# Mutating a minibinder against UhpA

The target was the transcriptional regulatory protein UhpA from Rhodobacterales.

Target sequence: MKRLLIADDHLMIGSAMVYLLKQLDPSIHTVSVGSAKAALETVAEGKPFDLVLLDYDMPGTNGIKGMGLIHKDHPEQTVGIISGRTEPHLVKAAIAAGAVGWLPKSMSDEPLLHALRMMAAGGQFVPTDVLAELKSNDDRWDLFSEAEQRVAKQLAQGLSDKEIALSLELEPKTIRNHVRNILRKAGAESRTKFALAFHESR

Starting binder: SSRRYRSAWEIVTRAYELLKEEGIRMLYFGMLAKDDYVELIVRADGVELIASIRLDGGRIRVDVSSSDTGSTESAIRRVKRVLERL

Predicted complex (target, then binder):
Amino acid sequence: MKRLLIADDHLMIGSAMVYLLKQLDPSIHTVSVGSAKAALETVAEGKPFDLVLLDYDMPGTNGIKGMGLIHKDHPEQTVGIISGRTEPHLVKAAIAAGAVGWLPKSMSDEPLLHALRMMAAGGQFVPTDVLAELKSNDDRWDLFSEAEQRVAKQLAQGLSDKEIALSLELEPKTIRNHVRNILRKAGAESRTKFALAFHESR
Amino acid sequence: SSRRYRSAWEIVTRAYELLKEEGIRMLYFGMLAKDDYVELIVRADGVELIASIRLDGGRIRVDVSSSDTGSTESAIRRVKRVLERL
């Protein structure tokens, strides 16, 4: 992980995070901004970030909405949420909206660095309470955004990207991007392994 | 372990079951599918630990650590023993 952007309207928290990360790993360049709007402007400046962390509880535009604004113009930008809240329904909503993870603000230093590195590498990092609510096969779909769920259901049936693109009236490139994100979120190394894990059985 | 895992998700769900059976809380999990790599943050015996789980050549490899050396050895051994059942 080389570059991290953090958005939190509590500027002292942003500054503390920059300081902490520099002490833990001086090779990480961390930029801190005070709003979702400032985060979007910073992403738009063109220097890539391996991860953007948005505070959930920002006034005006919250972190989930801010992520939607970033993804509108930068759909491949990896975005995670950081928050003092841990309610499973909020975490599930963030994942459904496209977040790669949800980090508590109270996380200890070393676990925090591990979580950030995992997310920046394209992995997912979430509270276990989300897993405890996923006791049935149907709940596994909650890991995916609404758009991803439509793709993932057909992917689980073994359809090709071209077949899915025709079915959903979307571009094949868009489907390839969704498939990449679906496989990452599901922890599956291939579409074949995804289909085996997510195949509906009667 | 003799179990075959087809995804990092299967590793996470099995680890959750094993840890729960032993009264060890799994707080957070992370997955990196490309490398068949899982990280867990767990709490055992009042201590937070980092468990790294990798599927290497069909074998599960588990490493458990803490930032606090020495005082956490029994918790580390307990969690590692449980996760080696994967």

Nothing was measured at the bench; all structures and effects on binding were a model's predictions.

## Round 1: isoleucine in place of Met26, phenylalanine in place of Tyr28

These binder mutations were predicted to be very harmful. Both positions kept their contacts, leaving the drop largely unexplained, although binder Phe29 and Ser67 lost target Thr128 and Glu110, respectively.

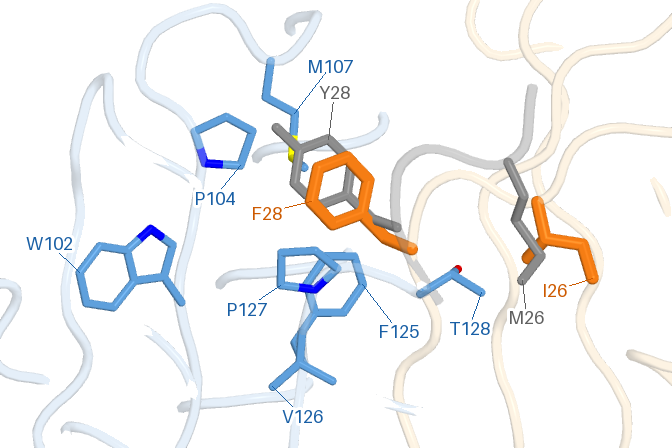
Phenylalanine in place of Tyr28 and isoleucine in place of Met26 (old gray, new orange), with target Phe125 and Thr128 (blue). In every panel, a dashed line is a polar contact in that particular model; only those that persist from model to model count as bonds in the text.

## Round 2: arginine in place of Ser2, leucine in place of Trp9

By the model, this variant was more likely to bind, and it became the running best. The smaller leucine kept target Leu134 and traded Leu131 and Leu143 for Asp138, while binder Phe29 also reached Leu134. Position 2 made no steady contact, so repacking was the likelier, though unproven, cause.

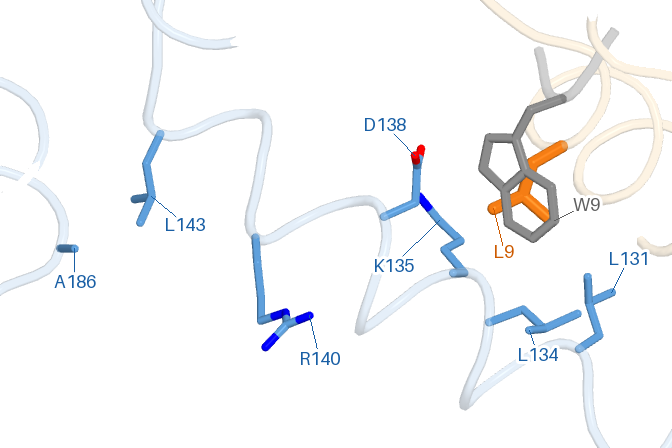
Leucine in place of Trp9, with target Leu134 and Asp138.

## Round 3: histidine in place of Arg6 and Leu27, tyrosine in place of Leu32 and Ile50

Binding became far less likely, by the model. Position 6 lost its salt bridge to target Asp142, and position 50 lost target Glu110 and His114. The binder shifted, and its Tyr32 reaching target Met118 evidently did not compensate.

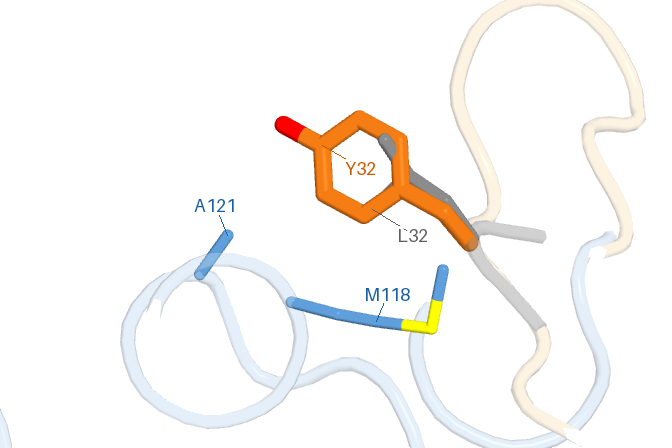
Tyrosine in place of Leu32, with target Met118 and Ala121, the old binder overlaid on the new pose.

## Round 4: aspartate in place of Arg6, isoleucine in place of Tyr28, glutamine in place of Leu32

This set was predicted to be strongly harmful. Aspartate could not keep arginine's salt bridge to the likewise acidic target Asp142, position 28 lost target Pro127, and the binder moved.

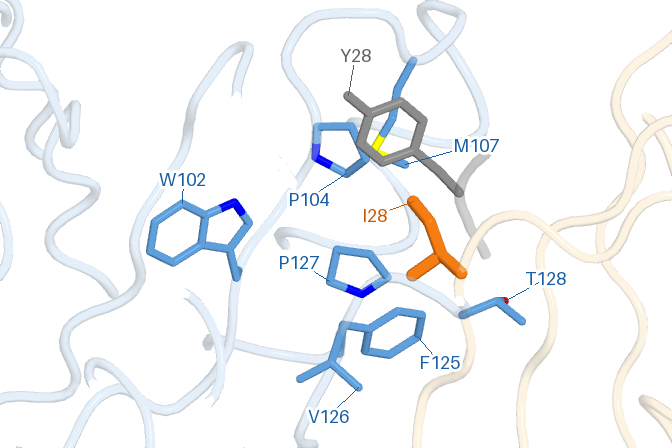
Isoleucine in place of Tyr28, with target Phe125 and Pro127.

## Round 5: histidine in place of Tyr28, asparagine in place of Leu32, lysine in place of Asp68

Predicted to be helpful, these mutations were carried forward. Histidine's ring preserved tyrosine's packing against target Pro104, Met107 and Phe125 through Pro127, and its backbone gained a hydrogen bond to Thr128. Binder Asn32 only grazed the target, neighboring Ala33 gained target Gly122, and binder Lys68 had no steady partner. No single mutation could be credited.

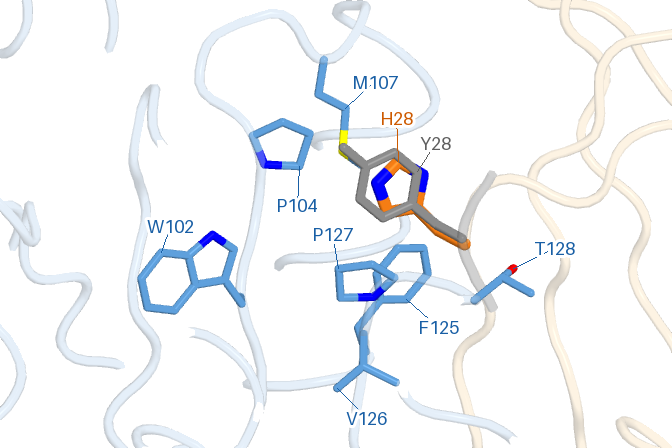
Histidine in place of Tyr28, with target Pro104, Phe125 and Thr128.

## Round 6: methionine in place of Leu9, tyrosine in place of Met31, alanine in place of Glu39, threonine in place of Ile41

The model made this variant much less likely to bind. Tyrosine added a hydrogen bond to target Gln124, but alanine lost one to target His114, threonine left target Phe125, and methionine left target Asp138. Trimming the binder's second strand, at 39 and 41, may have outweighed the gain.

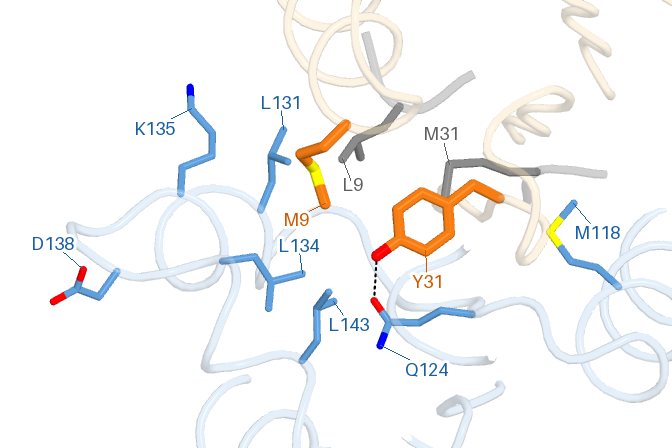
Tyrosine in place of Met31 and methionine in place of Leu9, with target Gln124 and Leu134.

## Round 7: isoleucine in place of Leu9, asparagine in place of Leu27, aspartate in place of Glu48, phenylalanine in place of Ser67

The predicted effect was very harmful. Isoleucine, branched nearer the backbone than leucine, exchanged target Leu134 and Asp138 for Leu143. The shorter aspartate lost the hydrogen bond to target Ser108, although phenylalanine gained target Pro111 and His114.

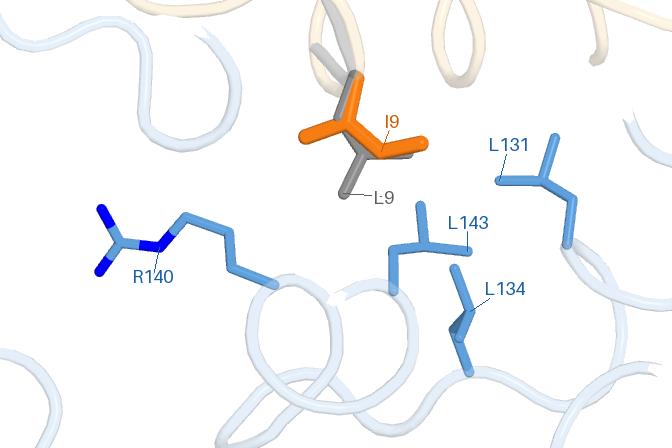
Isoleucine in place of Leu9, with target Leu134 and Leu143, the old binder overlaid on the new pose.

## Round 8: aspartate in place of Leu27, asparagine in place of His28, tyrosine in place of Glu39 and Ile50

This combination was more likely to bind, by the model, and became the running best. Binder Tyr39 gave up glutamate's hydrogen bond but spread across target Pro111, His114, Met118 and Phe125, while binder Tyr37 took over bonding to that histidine. Position 27 kept its backbone bonds, and positions 28 and 50 packed less widely. An aromatic ring plausibly suited this largely nonpolar patch, though its effect was not isolated.

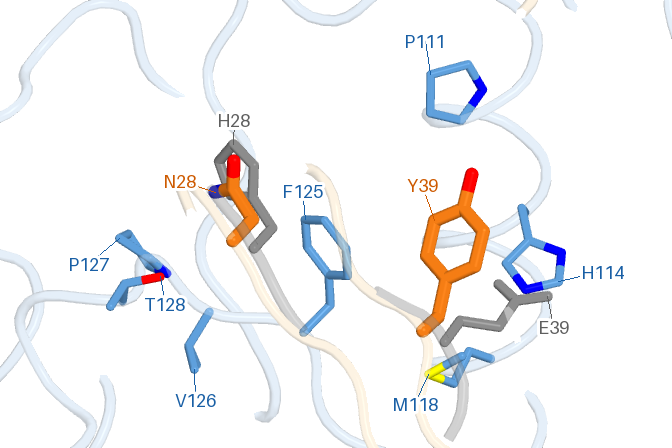
Asparagine in place of His28 and tyrosine in place of Glu39, with target His114, Met118 and Phe125.

## Round 9: aspartate in place of Leu9, glutamate in place of Asp35

The pair was predicted to be severely harmful. The binder's helix lost target Leu134, Lys135 and Asp138, while position 35 had no steady contact before or after. A carboxylate probably fitted poorly beside a leucine and another acid.

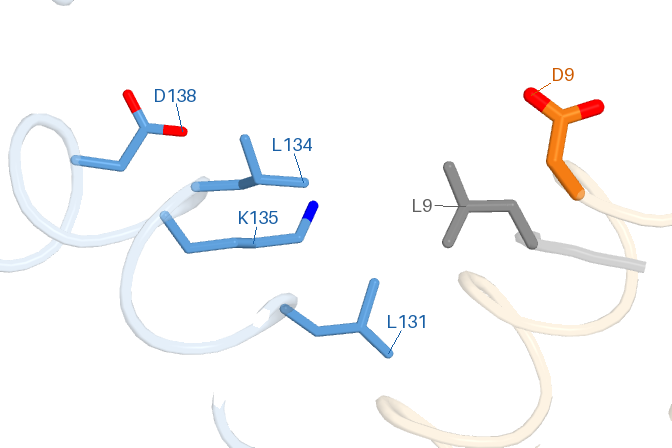
Aspartate in place of Leu9, with target Leu134 and Asp138.

## Round 10: valine in place of Met31, glycine in place of Ala33, asparagine in place of Glu48

By the model, binding was less likely. Valine retained the backbone bond to target Gln124, but glycine, lacking alanine's methyl group, lost target Gly122, and asparagine missed target Ser108.

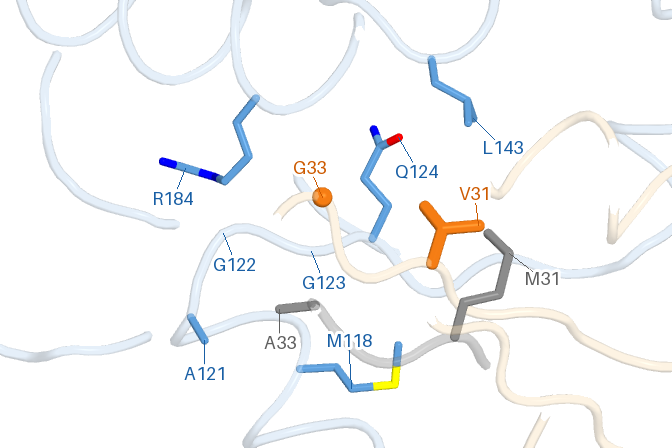
Valine in place of Met31 and glycine in place of Ala33, with target Gly122 and Gln124.

## Round 11: aspartate in place of Leu9 and Glu48, leucine in place of Asn28, tyrosine in place of Ser67

These mutations were predicted to be very harmful. Leucine and tyrosine broadened their packing in a shifted pose, but position 9 again disengaged and position 28 lost its backbone bond to target Thr128. Binder Tyr37 also stopped hydrogen bonding to target His114.

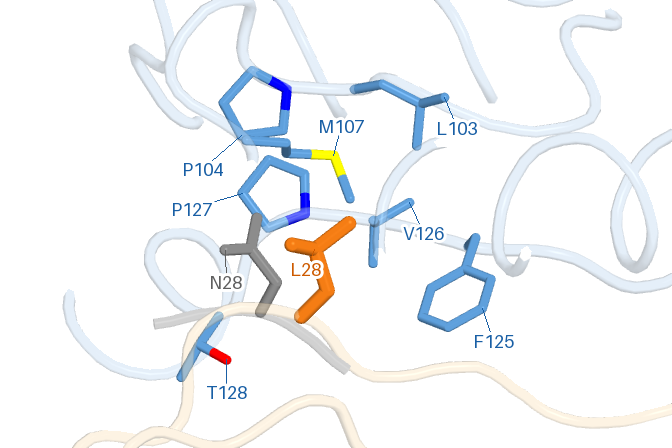
Leucine in place of Asn28, with target Pro104, Met107 and Phe125.

## Round 12: histidine in place of Asn28, isoleucine in place of Phe29

The exchange was predicted to be harmless but no improvement, so the running best stood. Histidine gained target Pro104 and Pro127, while isoleucine kept its backbone bond but packed only against target Thr128 and Leu131. Gain and loss may have canceled.

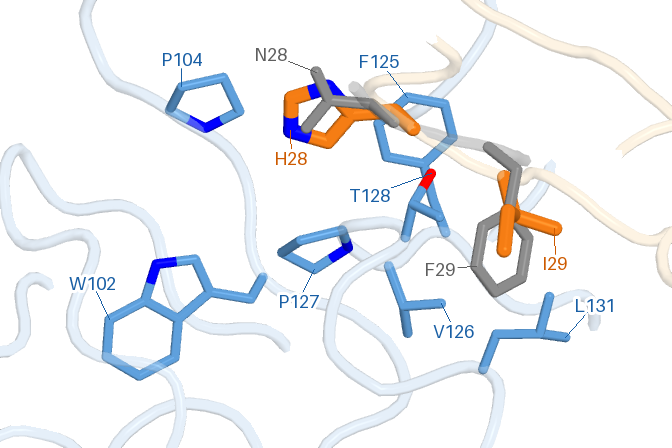
Isoleucine in place of Phe29 and histidine in place of Asn28, with target Pro127 and Leu131.

## Round 13: methionine in place of Phe29, tyrosine in place of Asn32, arginine in place of Tyr39, leucine in place of Ile41

This variant was far less likely to bind, by the model, and could not be placed reliably. Removing the rings that had covered target Leu131 and Phe125 was one possible cause.

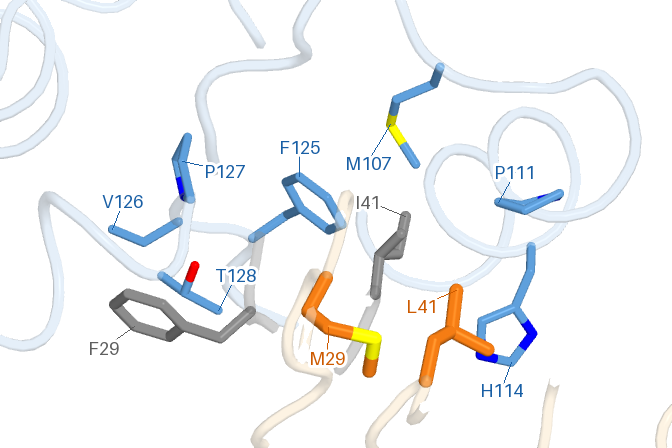
Methionine in place of Phe29 and leucine in place of Ile41, with target Pro111, Phe125 and Val126.

## Round 14: phenylalanine in place of Val12 and Tyr39, valine in place of Ile41

The model predicted a strongly harmful effect. Both phenylalanines kept their positions' partners, but the shorter valine lost target Pro111. The binder's helix also lost target Leu134, Lys135 and Asp138, perhaps displaced by bulk at position 12.

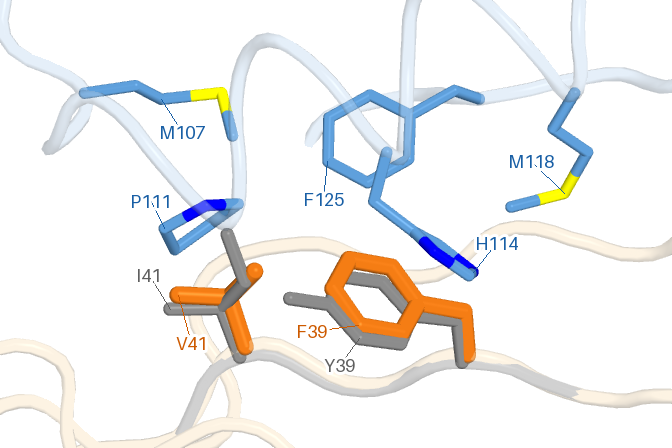
Phenylalanine in place of Tyr39 and valine in place of Ile41, with target Pro111 and Phe125.

## Round 15: leucine in place of Phe29, phenylalanine in place of Met31, alanine in place of Ile41

Together these were predicted to be harmful. Alanine fell short of target Pro111 and Phe125, and leucine lost target Pro127, Thr128 and Leu134. Phenylalanine's new packing against target Gln124 apparently could not make up the difference.

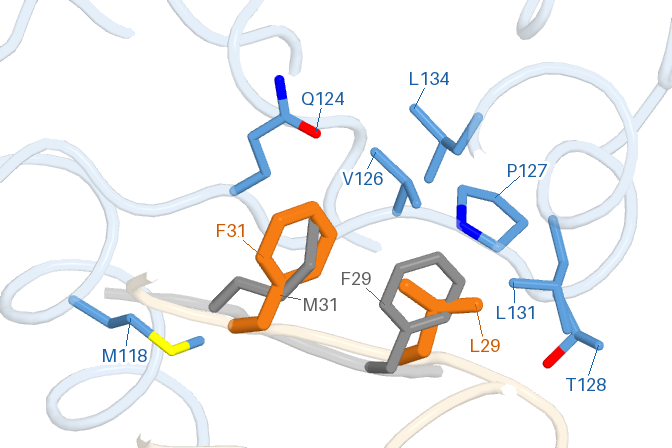
Leucine in place of Phe29 and phenylalanine in place of Met31, with target Gln124, Val126 and Leu131.

## Round 16: methionine in place of Val12, serine in place of Gly30, asparagine in place of Ala33 and Tyr39

Binding was much less likely, by the model, and no dependable arrangement emerged. Position 39 had lost its ring, and serine might have crowded target Met118, Gln124 and Phe125, which glycine had only brushed.

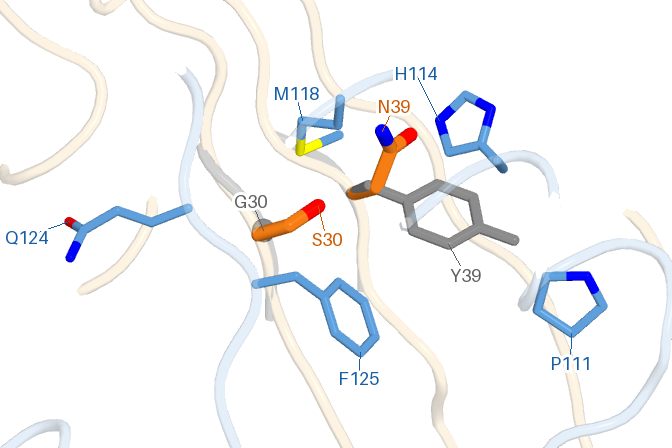
Asparagine in place of Tyr39 and serine in place of Gly30, overlaid on the earlier pose, with target Met118 and Phe125.

## Round 17: asparagine in place of Arg6, alanine in place of Val12, proline in place of Gly30, phenylalanine in place of Tyr50

This set was predicted to be severely harmful. Its placement was too uncertain to read contacts, but proline, which lacks an amide hydrogen and constrains the backbone, could have distorted the strand pairing with the target.

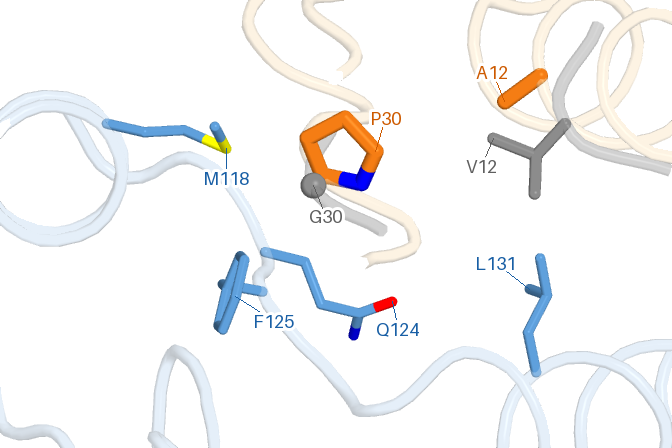
Proline in place of Gly30 and alanine in place of Val12, with target Phe125 and Leu131.

## Round 18: aspartate in place of Arg6, glutamine in place of Met26, proline in place of Ala33, leucine in place of Tyr39

The result was less likely to bind, by the model. Glutamine added a hydrogen bond to target Thr128, but binder Asp27 lost one. Leucine, smaller than tyrosine, missed target Pro111 and Met118, and binder Tyr37 parted from target His114.

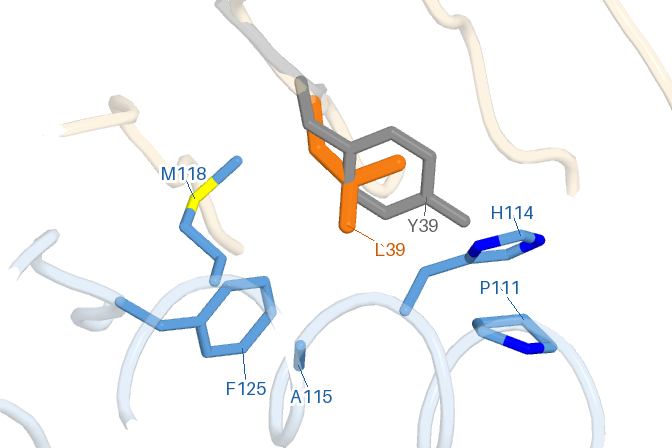
Leucine in place of Tyr39, with target Pro111, His114 and Met118.

## What the predictions favored

The round 8 design, which included the mutations from rounds 2 and 5, was best overall and, by the model, far more likely to bind than the start.

Final binder: SRRRYRSALEIVTRAYELLKEEGIRMDNFGMNAKDDYVYLIVRADGVELYASIRLDGGRIRVDVSSSKTGSTESAIRRVKRVLERL

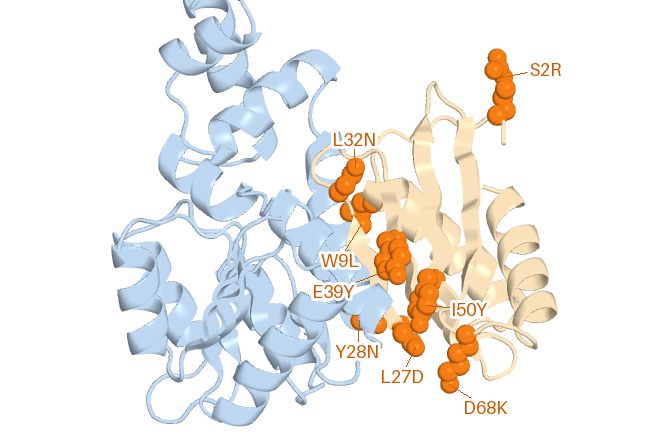
The final complex, with the target pale blue, the binder pale orange and mutated side chains as orange spheres.

The predictions favored a binder strand whose positions 27, 29 and 31 paired through backbone hydrogen bonds with target Thr128, Val126 and Gln124. Around it, binder Leu9, Val12, Tyr16 and Phe29 laid nonpolar surface against the target helix bearing Leu131 and Leu134. The patch of target Pro111, His114, Met118 and Phe125 suited binder tyrosines at 37 and 39 and isoleucine at 41, with glutamate at 48 reaching target Ser108. Binder position 28 accepted polar histidine or asparagine.

Because mutations came in groups, the warnings remained inferences. The predictions argued against giving the binder an acid at 9, a purely hydrophobic residue at 28, a replacement for Gly30, a nonaromatic residue at 39 or a smaller one at 41, and against adding contacts at the expense of established ones.